The binder covers a patch on elongation factor P hydroxylase from Gammaproteobacteria where a loop, rich in glycine and proline, runs into a helix. Charged side chains and an aromatic ring from neighboring parts of the target surround it. The binder is a 64-residue helical minibinder.

Target sequence: MNSAIPSSRGLDAEEIASIFNAQFFEKYKTCLKGGAAEPLYEPAHGDAPAQIHFRDDYASSALHEVAHWCIAGPARRQQLDYGYWYNPDGRSGEAQAKFLQAEARPQALEWFFACAAGVTFRLSLDNLDAPNDPEMTRTFAAAVLEEARSFSQGGLPLRAQCFFEALRALSGACPKAESLRLTEADLR

Starting binder: MNKYEKEYLEEAKELLEIVGSTEELEELLKKMESYFNKNGGDFSQEFTKKMIKLMDELKEKIKQ

Structure prediction before any mutation:
Amino acid sequence: MNSAIPSSRGLDAEEIASIFNAQFFEKYKTCLKGGAAEPLYEPAHGDAPAQIHFRDDYASSALHEVAHWCIAGPARRQQLDYGYWYNPDGRSGEAQAKFLQAEARPQALEWFFACAAGVTFRLSLDNLDAPNDPEMTRTFAAAVLEEARSFSQGGLPLRAQCFFEALRALSGACPKAESLRLTEADLR
Amino acid sequence: MNKYEKEYLEEAKELLEIVGSTEELEELLKKMESYFNKNGGDFSQEFTKKMIKLMDELKEKIKQ
């Protein structure tokens, strides 16, 4: 008898896109595609499916865009989206507050997906004018941690749960979502 | 109802309208029941009422 123990390894962007497409193309008429210079969401039109475009061939970029897609409701998914979640030029303190509201929950999901895919997770502050502000970074990290704790205790949204389990099944990399324990130390 | 409760209900309603097979309906029901029971009733009364209604609707469709 051959007893093979699957090796745990990080999934690449092509594997991640293949998993997304297997899960969501038929039900949601949506596909995930790399190679873009910058993220873009194109809603379905005619016979063409909706397309989530992630930057280049980065696994982390693919997971990031799927996380936002999993939070987006049906109305949002009928709109072209260039990846802006707050005032595009970020010129006000209100823009910072909108960033936290828009990004903390999706990046908490991205963190779950990264664990499931065996990919390193990093907080993304790229959409702020002052990405090197230590107080803002600490405030954002705390917000992401609170959302992650909420997901661990209460469960993931439906699409996110489906994607998390599919990633996990291929990678072998992490426990079930309710057993996943994410801490501040994991965000360094 | 808070934002997360609204989002979950919206997502569940959408999926209910697009899944067609009994197998898919049963999978959706299992996921919704697991989600609903995991928090031990910490949900708002409005969410609780709407979730039970949707899960009952699923159960009726599965019987057909």

All structures here are predicted, and every effect on binding is a computed judgment of the modelled interface, not a measurement. Each trial mutates the parent, meaning the best design so far. Mutations always refer to the binder.

## Trial 1: K38I

Q: What does K38I do in the binder's second helix?

A: Predicted binding is reduced. The lysine forms a salt bridge with target E178, hydrogen-bonds to the S152 backbone and lies against Q153 and G154. Isoleucine keeps only the G154 contact, probably because a short hydrocarbon cannot replace a long, charged side chain here. K38 stays.

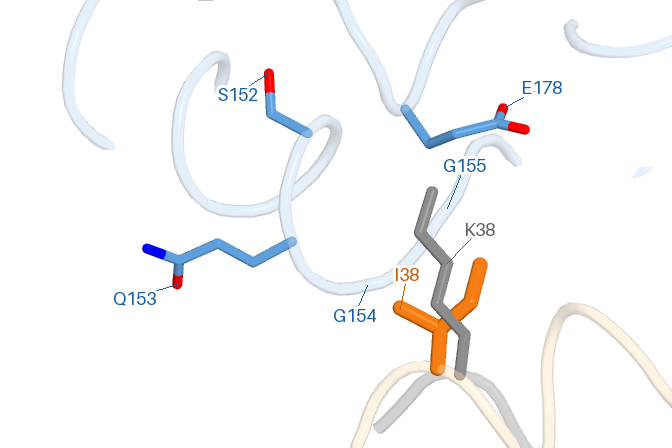
K38I near target S152, G154 and E178, with the old side chain gray, the new one orange and target residues blue. Each close-up shows one of several predicted models, with close polar atoms joined by dashes; the discussion ignores those that don't recur across predictions.

## Trial 2: E24D and K31M

Q: How do E24D and K31M, both in the second helix, fare together?

A: They are expected to enhance affinity. E24 merely rests against target K27, whereas D24 forms a salt bridge with it. M31 keeps the lysine's contact with target L158 and adds C162, nonpolar neighbors that plausibly suit methionine. Either mutation could be responsible, and both are carried forward.

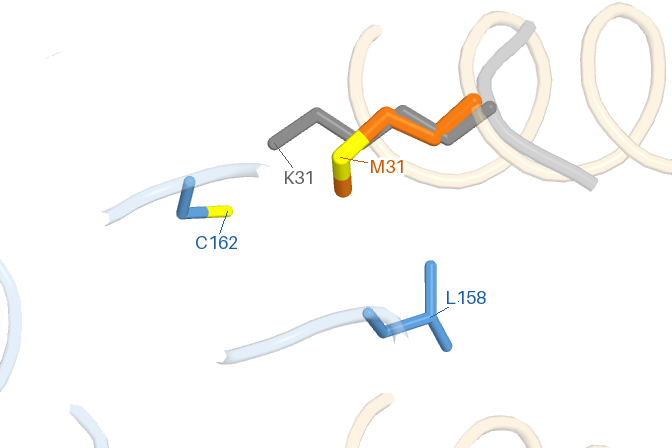
K31M beside target L158 and C162.

## Trial 3: D42K

Q: What comes of reversing a charge in a binder loop with D42K?

A: Predicted binding is improved, and K42 joins the parent. Neither residue makes lasting contact with the target, so the contacts do not explain the gain.

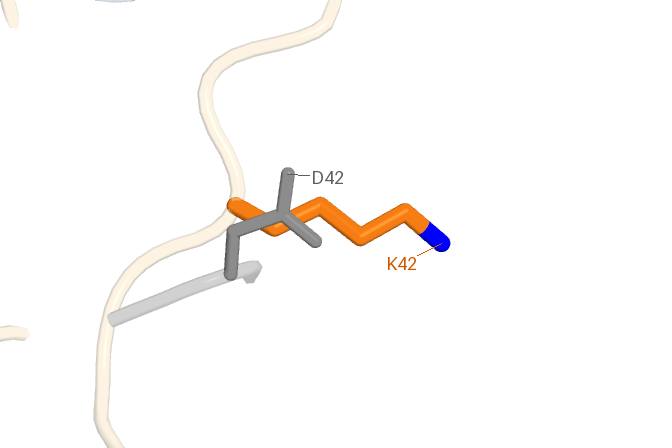
D42K, with no target residue close enough to draw.

## Trial 4: E10F and L28K

Q: What happens when E10F in the first helix accompanies L28K in the second?

A: Predicted binding is sharply reduced. In the parent, E10 touches target P74 and L28 lies against target L158. The variant cannot be placed reliably, so its contacts are unknown. A charge beside L158 or a bulky ring beside P74 may be at fault. Neither mutation is kept.

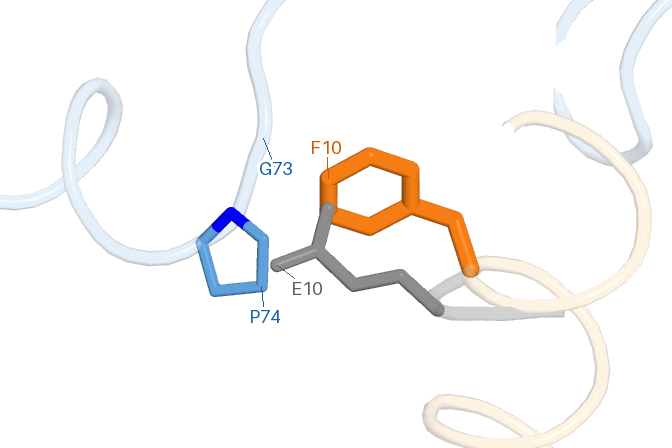
E10F overlaid on the parent's pose, near target G73 and P74.

## Trial 5: E11D and K38N

Q: How does the binder respond to shorter side chains in each helix, E11D and K38N?

A: The pair is expected to reduce affinity. E11 contacts target P157, L158 and R159, with a salt bridge to R159 and hydrogen bonds to the L158 and R159 backbone. D11 retains the salt bridge and L158 contact but loses the hydrogen bonds. N38 gives up the E178 salt bridge and only grazes Q153. Binder L15 gains contact with L158, but lost reach at either mutated site may outweigh that. The parent stands.

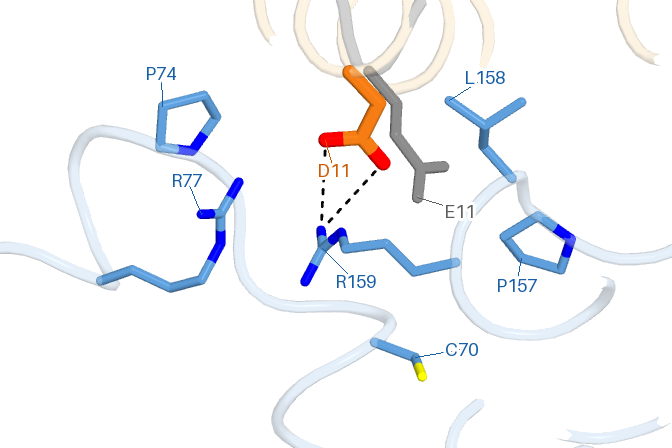
E11D near target P157, L158 and R159.

## Trial 6: Y4W

Q: What is the effect of Y4W, near the start of the first helix?

A: Predicted binding is reduced, so the tyrosine remains. Both rings lie against target R105, but only tyrosine hydrogen-bonds to E147. Its hydroxyl seems to offer something that the larger ring does not replace.

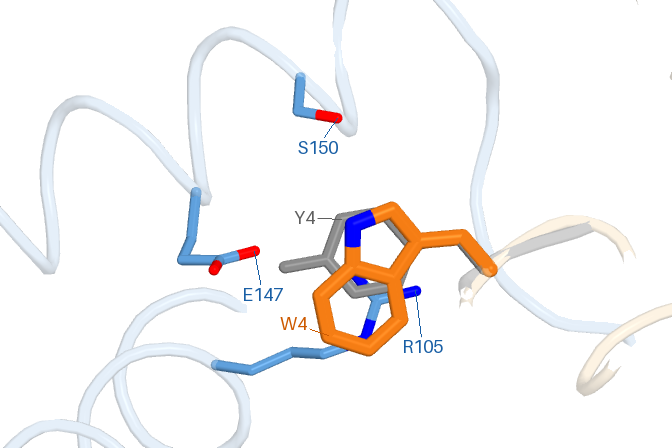
Y4W beside target R105, E147 and S150.

## Trial 7: A12I

Q: What follows from A12I in the first helix?

A: A large reduction in affinity is expected, and the mutation is dropped. A12 only brushes target L158, and the variant has no dependable placement. A branched side chain may crowd this spot or disturb the binder's own packing.

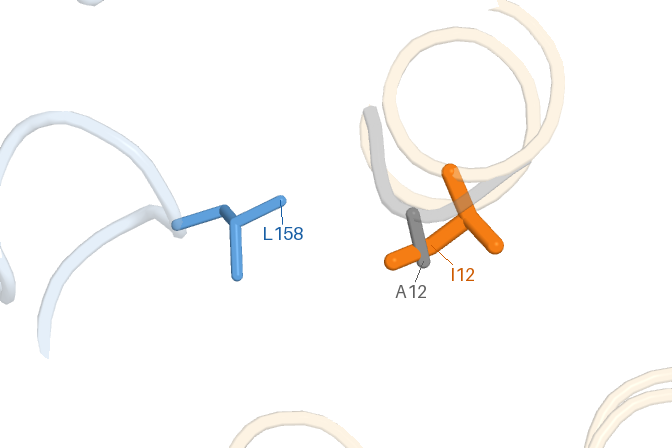
A12I next to target L158.

## Trial 8: Y8F and M31I

Q: How do Y8F in the first helix and M31I in the second turn out?

A: Predicted binding is greatly reduced, leaving the parent in place. Y8 lies over target P157 and L158, while M31 meets L158 and C162. The variant's position on the target is uncertain. Both replacements are hydrophobic, so the missing hydroxyl or the stiffer, branched shape may matter, but their effects cannot be separated.

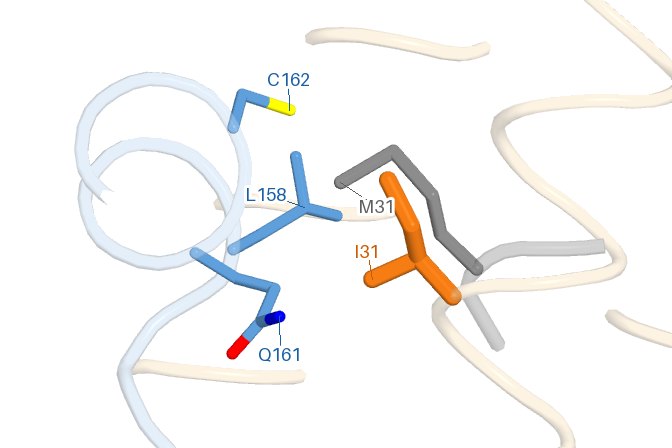
M31I near target L158, Q161 and C162.

## Trial 9: V19I and Y35N

Q: What about V19I, in the loop between the helices, with Y35N in the second helix?

A: This pair is expected to reduce affinity substantially and is discarded. V19 touches target K27, but I19 has no lasting contact. Y35 rests on target G155, whereas N35 only skims G154 and G155. Elsewhere, binder Y8 and E11 lose P157 and I18 loses K27, although L15 gains L158. Glycines leave backbone exposed for a flat ring to cover, so removing the tyrosine may contribute.

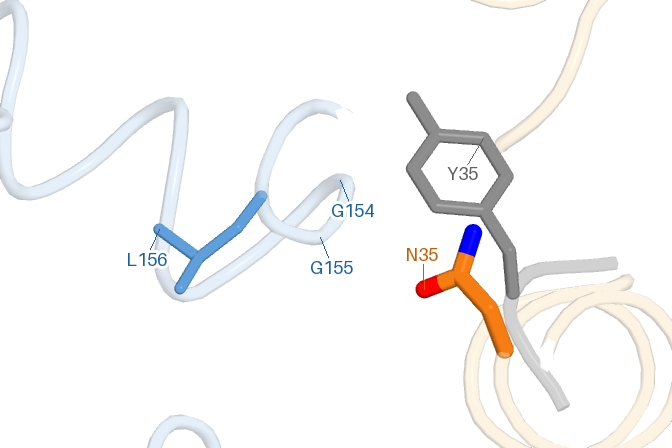
Y35N beside target G154, G155 and L156.

## Trial 10: Y4F

Q: What does removing a hydroxyl with Y4F do?

A: Predicted binding is reduced by a wide margin, and Y4 is retained. Phenylalanine still meets target R105 and adds S150 and F151, but cannot hydrogen-bond to E147. Binder Y8 also loses P157, and E10 loses P74. Together with Y4W, this suggests that the hydroxyl helps position the first helix.

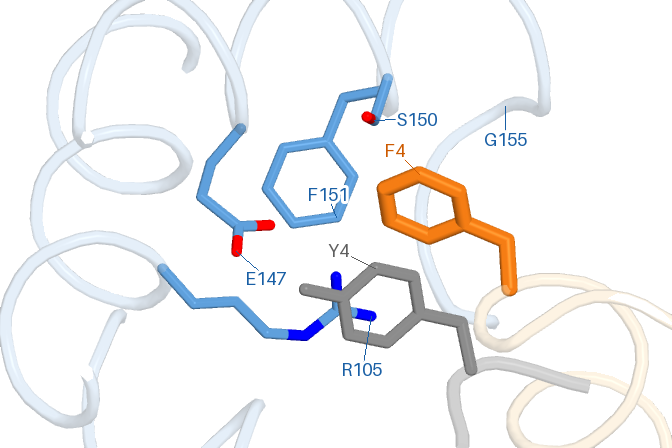
Y4F among target R105, E147, S150 and F151.

## Trial 11: Y4N and Y8E

Q: What results from replacing the first helix's tyrosines with Y4N and Y8E?

A: Affinity is expected to fall steeply, so neither is adopted. The parent's rings cover target R105, P157 and L158, and Y4 bonds to E147. No trustworthy arrangement emerges for the variant. Smaller polar side chains probably cannot supply the same broad contact.

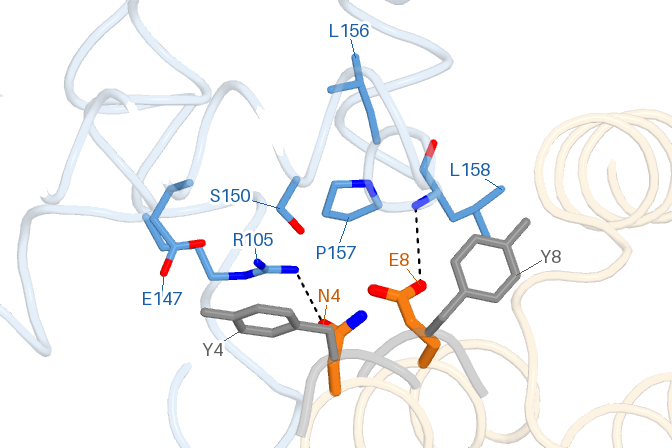
Y4N and Y8E near target R105, E147, P157 and L158.

## Trial 12: E14L

Q: How does E14L, in the first helix, affect the complex?

A: It greatly reduces predicted binding and is set aside. E14 touches target P74 and forms a salt bridge with R77. The variant's placement is unreliable, but leucine cannot pair with arginine, which suggests that the negative charge matters.

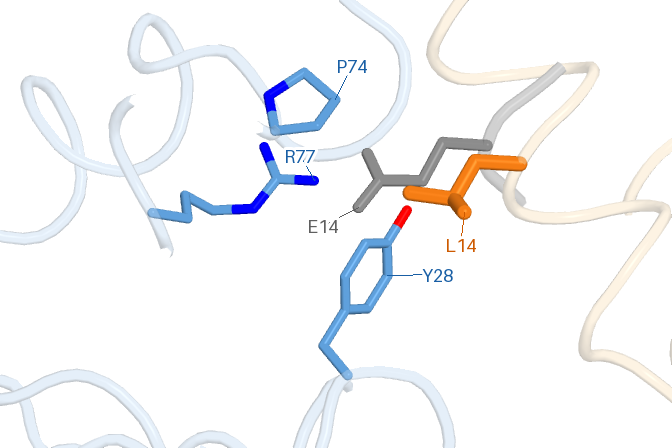
E14L near target Y28, P74 and R77.

## Trial 13: A12S and D24S

Q: What happens with a serine in each helix, A12S and D24S?

A: Predicted binding is much reduced, and the parent carries on. A12 sits at the edge of target L158, and D24 pairs with target K27. The variant is not docked with any certainty. Serine removes the charge at 24 and favors a helix less than alanine at 12, so either could contribute.

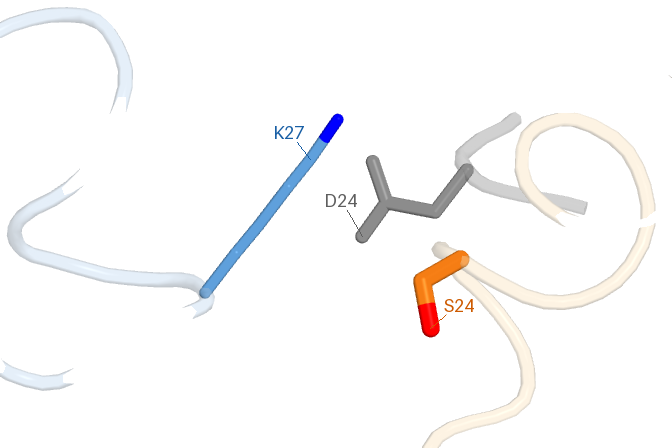
D24S beside target K27.

## Trial 14: T22K

Q: What does T22K do at the start of the second helix?

A: Predicted binding is essentially unchanged, and the parent keeps T22. Neither side chain engages the target steadily, which fits the neutral result.

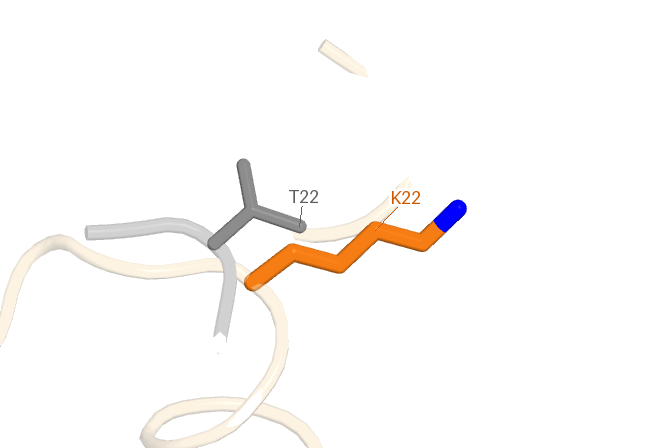
T22K, with no target residue within drawing range.

## Trial 15: L15M

Q: How does L15M, in the first helix, compare with the parent?

A: It is expected to enhance affinity and is carried forward. Leucine touches target Y28, while methionine reaches both Y28 and L158. The longer, flexible chain may fill the space between them better, apparently enough to offset the loss of binder E7's salt bridge with R105.

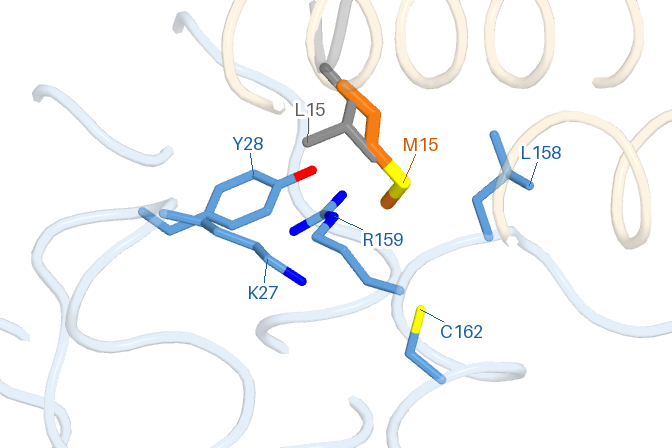
L15M near target Y28, L158 and C162.

## Trial 16: Y35K and K38H

Q: What do Y35K and K38H do in the second helix?

A: They reduce predicted binding and are not kept. K35 trades the ring's contact with target G154 and G155 for a hydrogen bond to the G154 backbone. H38 bonds to the S152 backbone and touches G154 and E178, but lacks the salt bridge. Binder N39 loses its bond to G154, and E10 loses P74. The new hydrogen bonds apparently do not compensate.

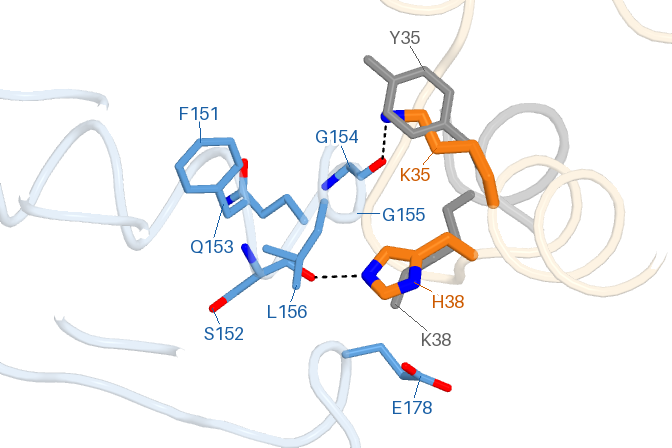
Y35K and K38H near target S152, G154, G155 and E178.

## The final design

The best design overall carries L15M, E24D, K31M and D42K. Its interface is modelled confidently, and its predicted binding is far better than that of the start.

Final binder: MNKYEKEYLEEAKEMLEIVGSTEDLEELLKMMESYFNKNGGKFSQEFTKKMIKLMDELKEKIKQ

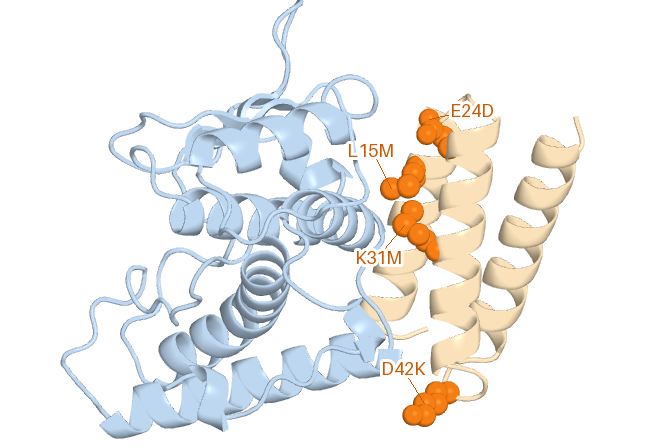
The final complex, with the target pale blue, the binder pale orange and the mutated side chains as orange spheres.

## What this target wants

The predictions favor nonpolar cover around target L158, supplied by binder Y8, M15, L28 and M31. Methionine at 15 helps on its own, while methionine at 31 arrives as part of a favorable pair. Binder I18 and V19 extend the cover toward target K27 and Y28.

Around this center, they favor complementary charges: binder E11 with target R159, E14 with R77, D24 with K27, and K38 with E178. Glutamate at 11 also reaches the backbone of L158 and R159, and binder N39 bonds to that of G154. Tyrosine is preferred at 35, over the target's glycines, and at 4, against R105, although the final model does not retain the bond to E147. Lysine at 42 is favored for no evident structural reason.

The predictions argue against removing those salt bridges, substituting another aromatic residue at 4, or placing a bulky, branched side chain at 12. They also discourage replacing the residues at 8, 28 and 35 with small polar or charged ones, though that evidence comes only from paired mutations.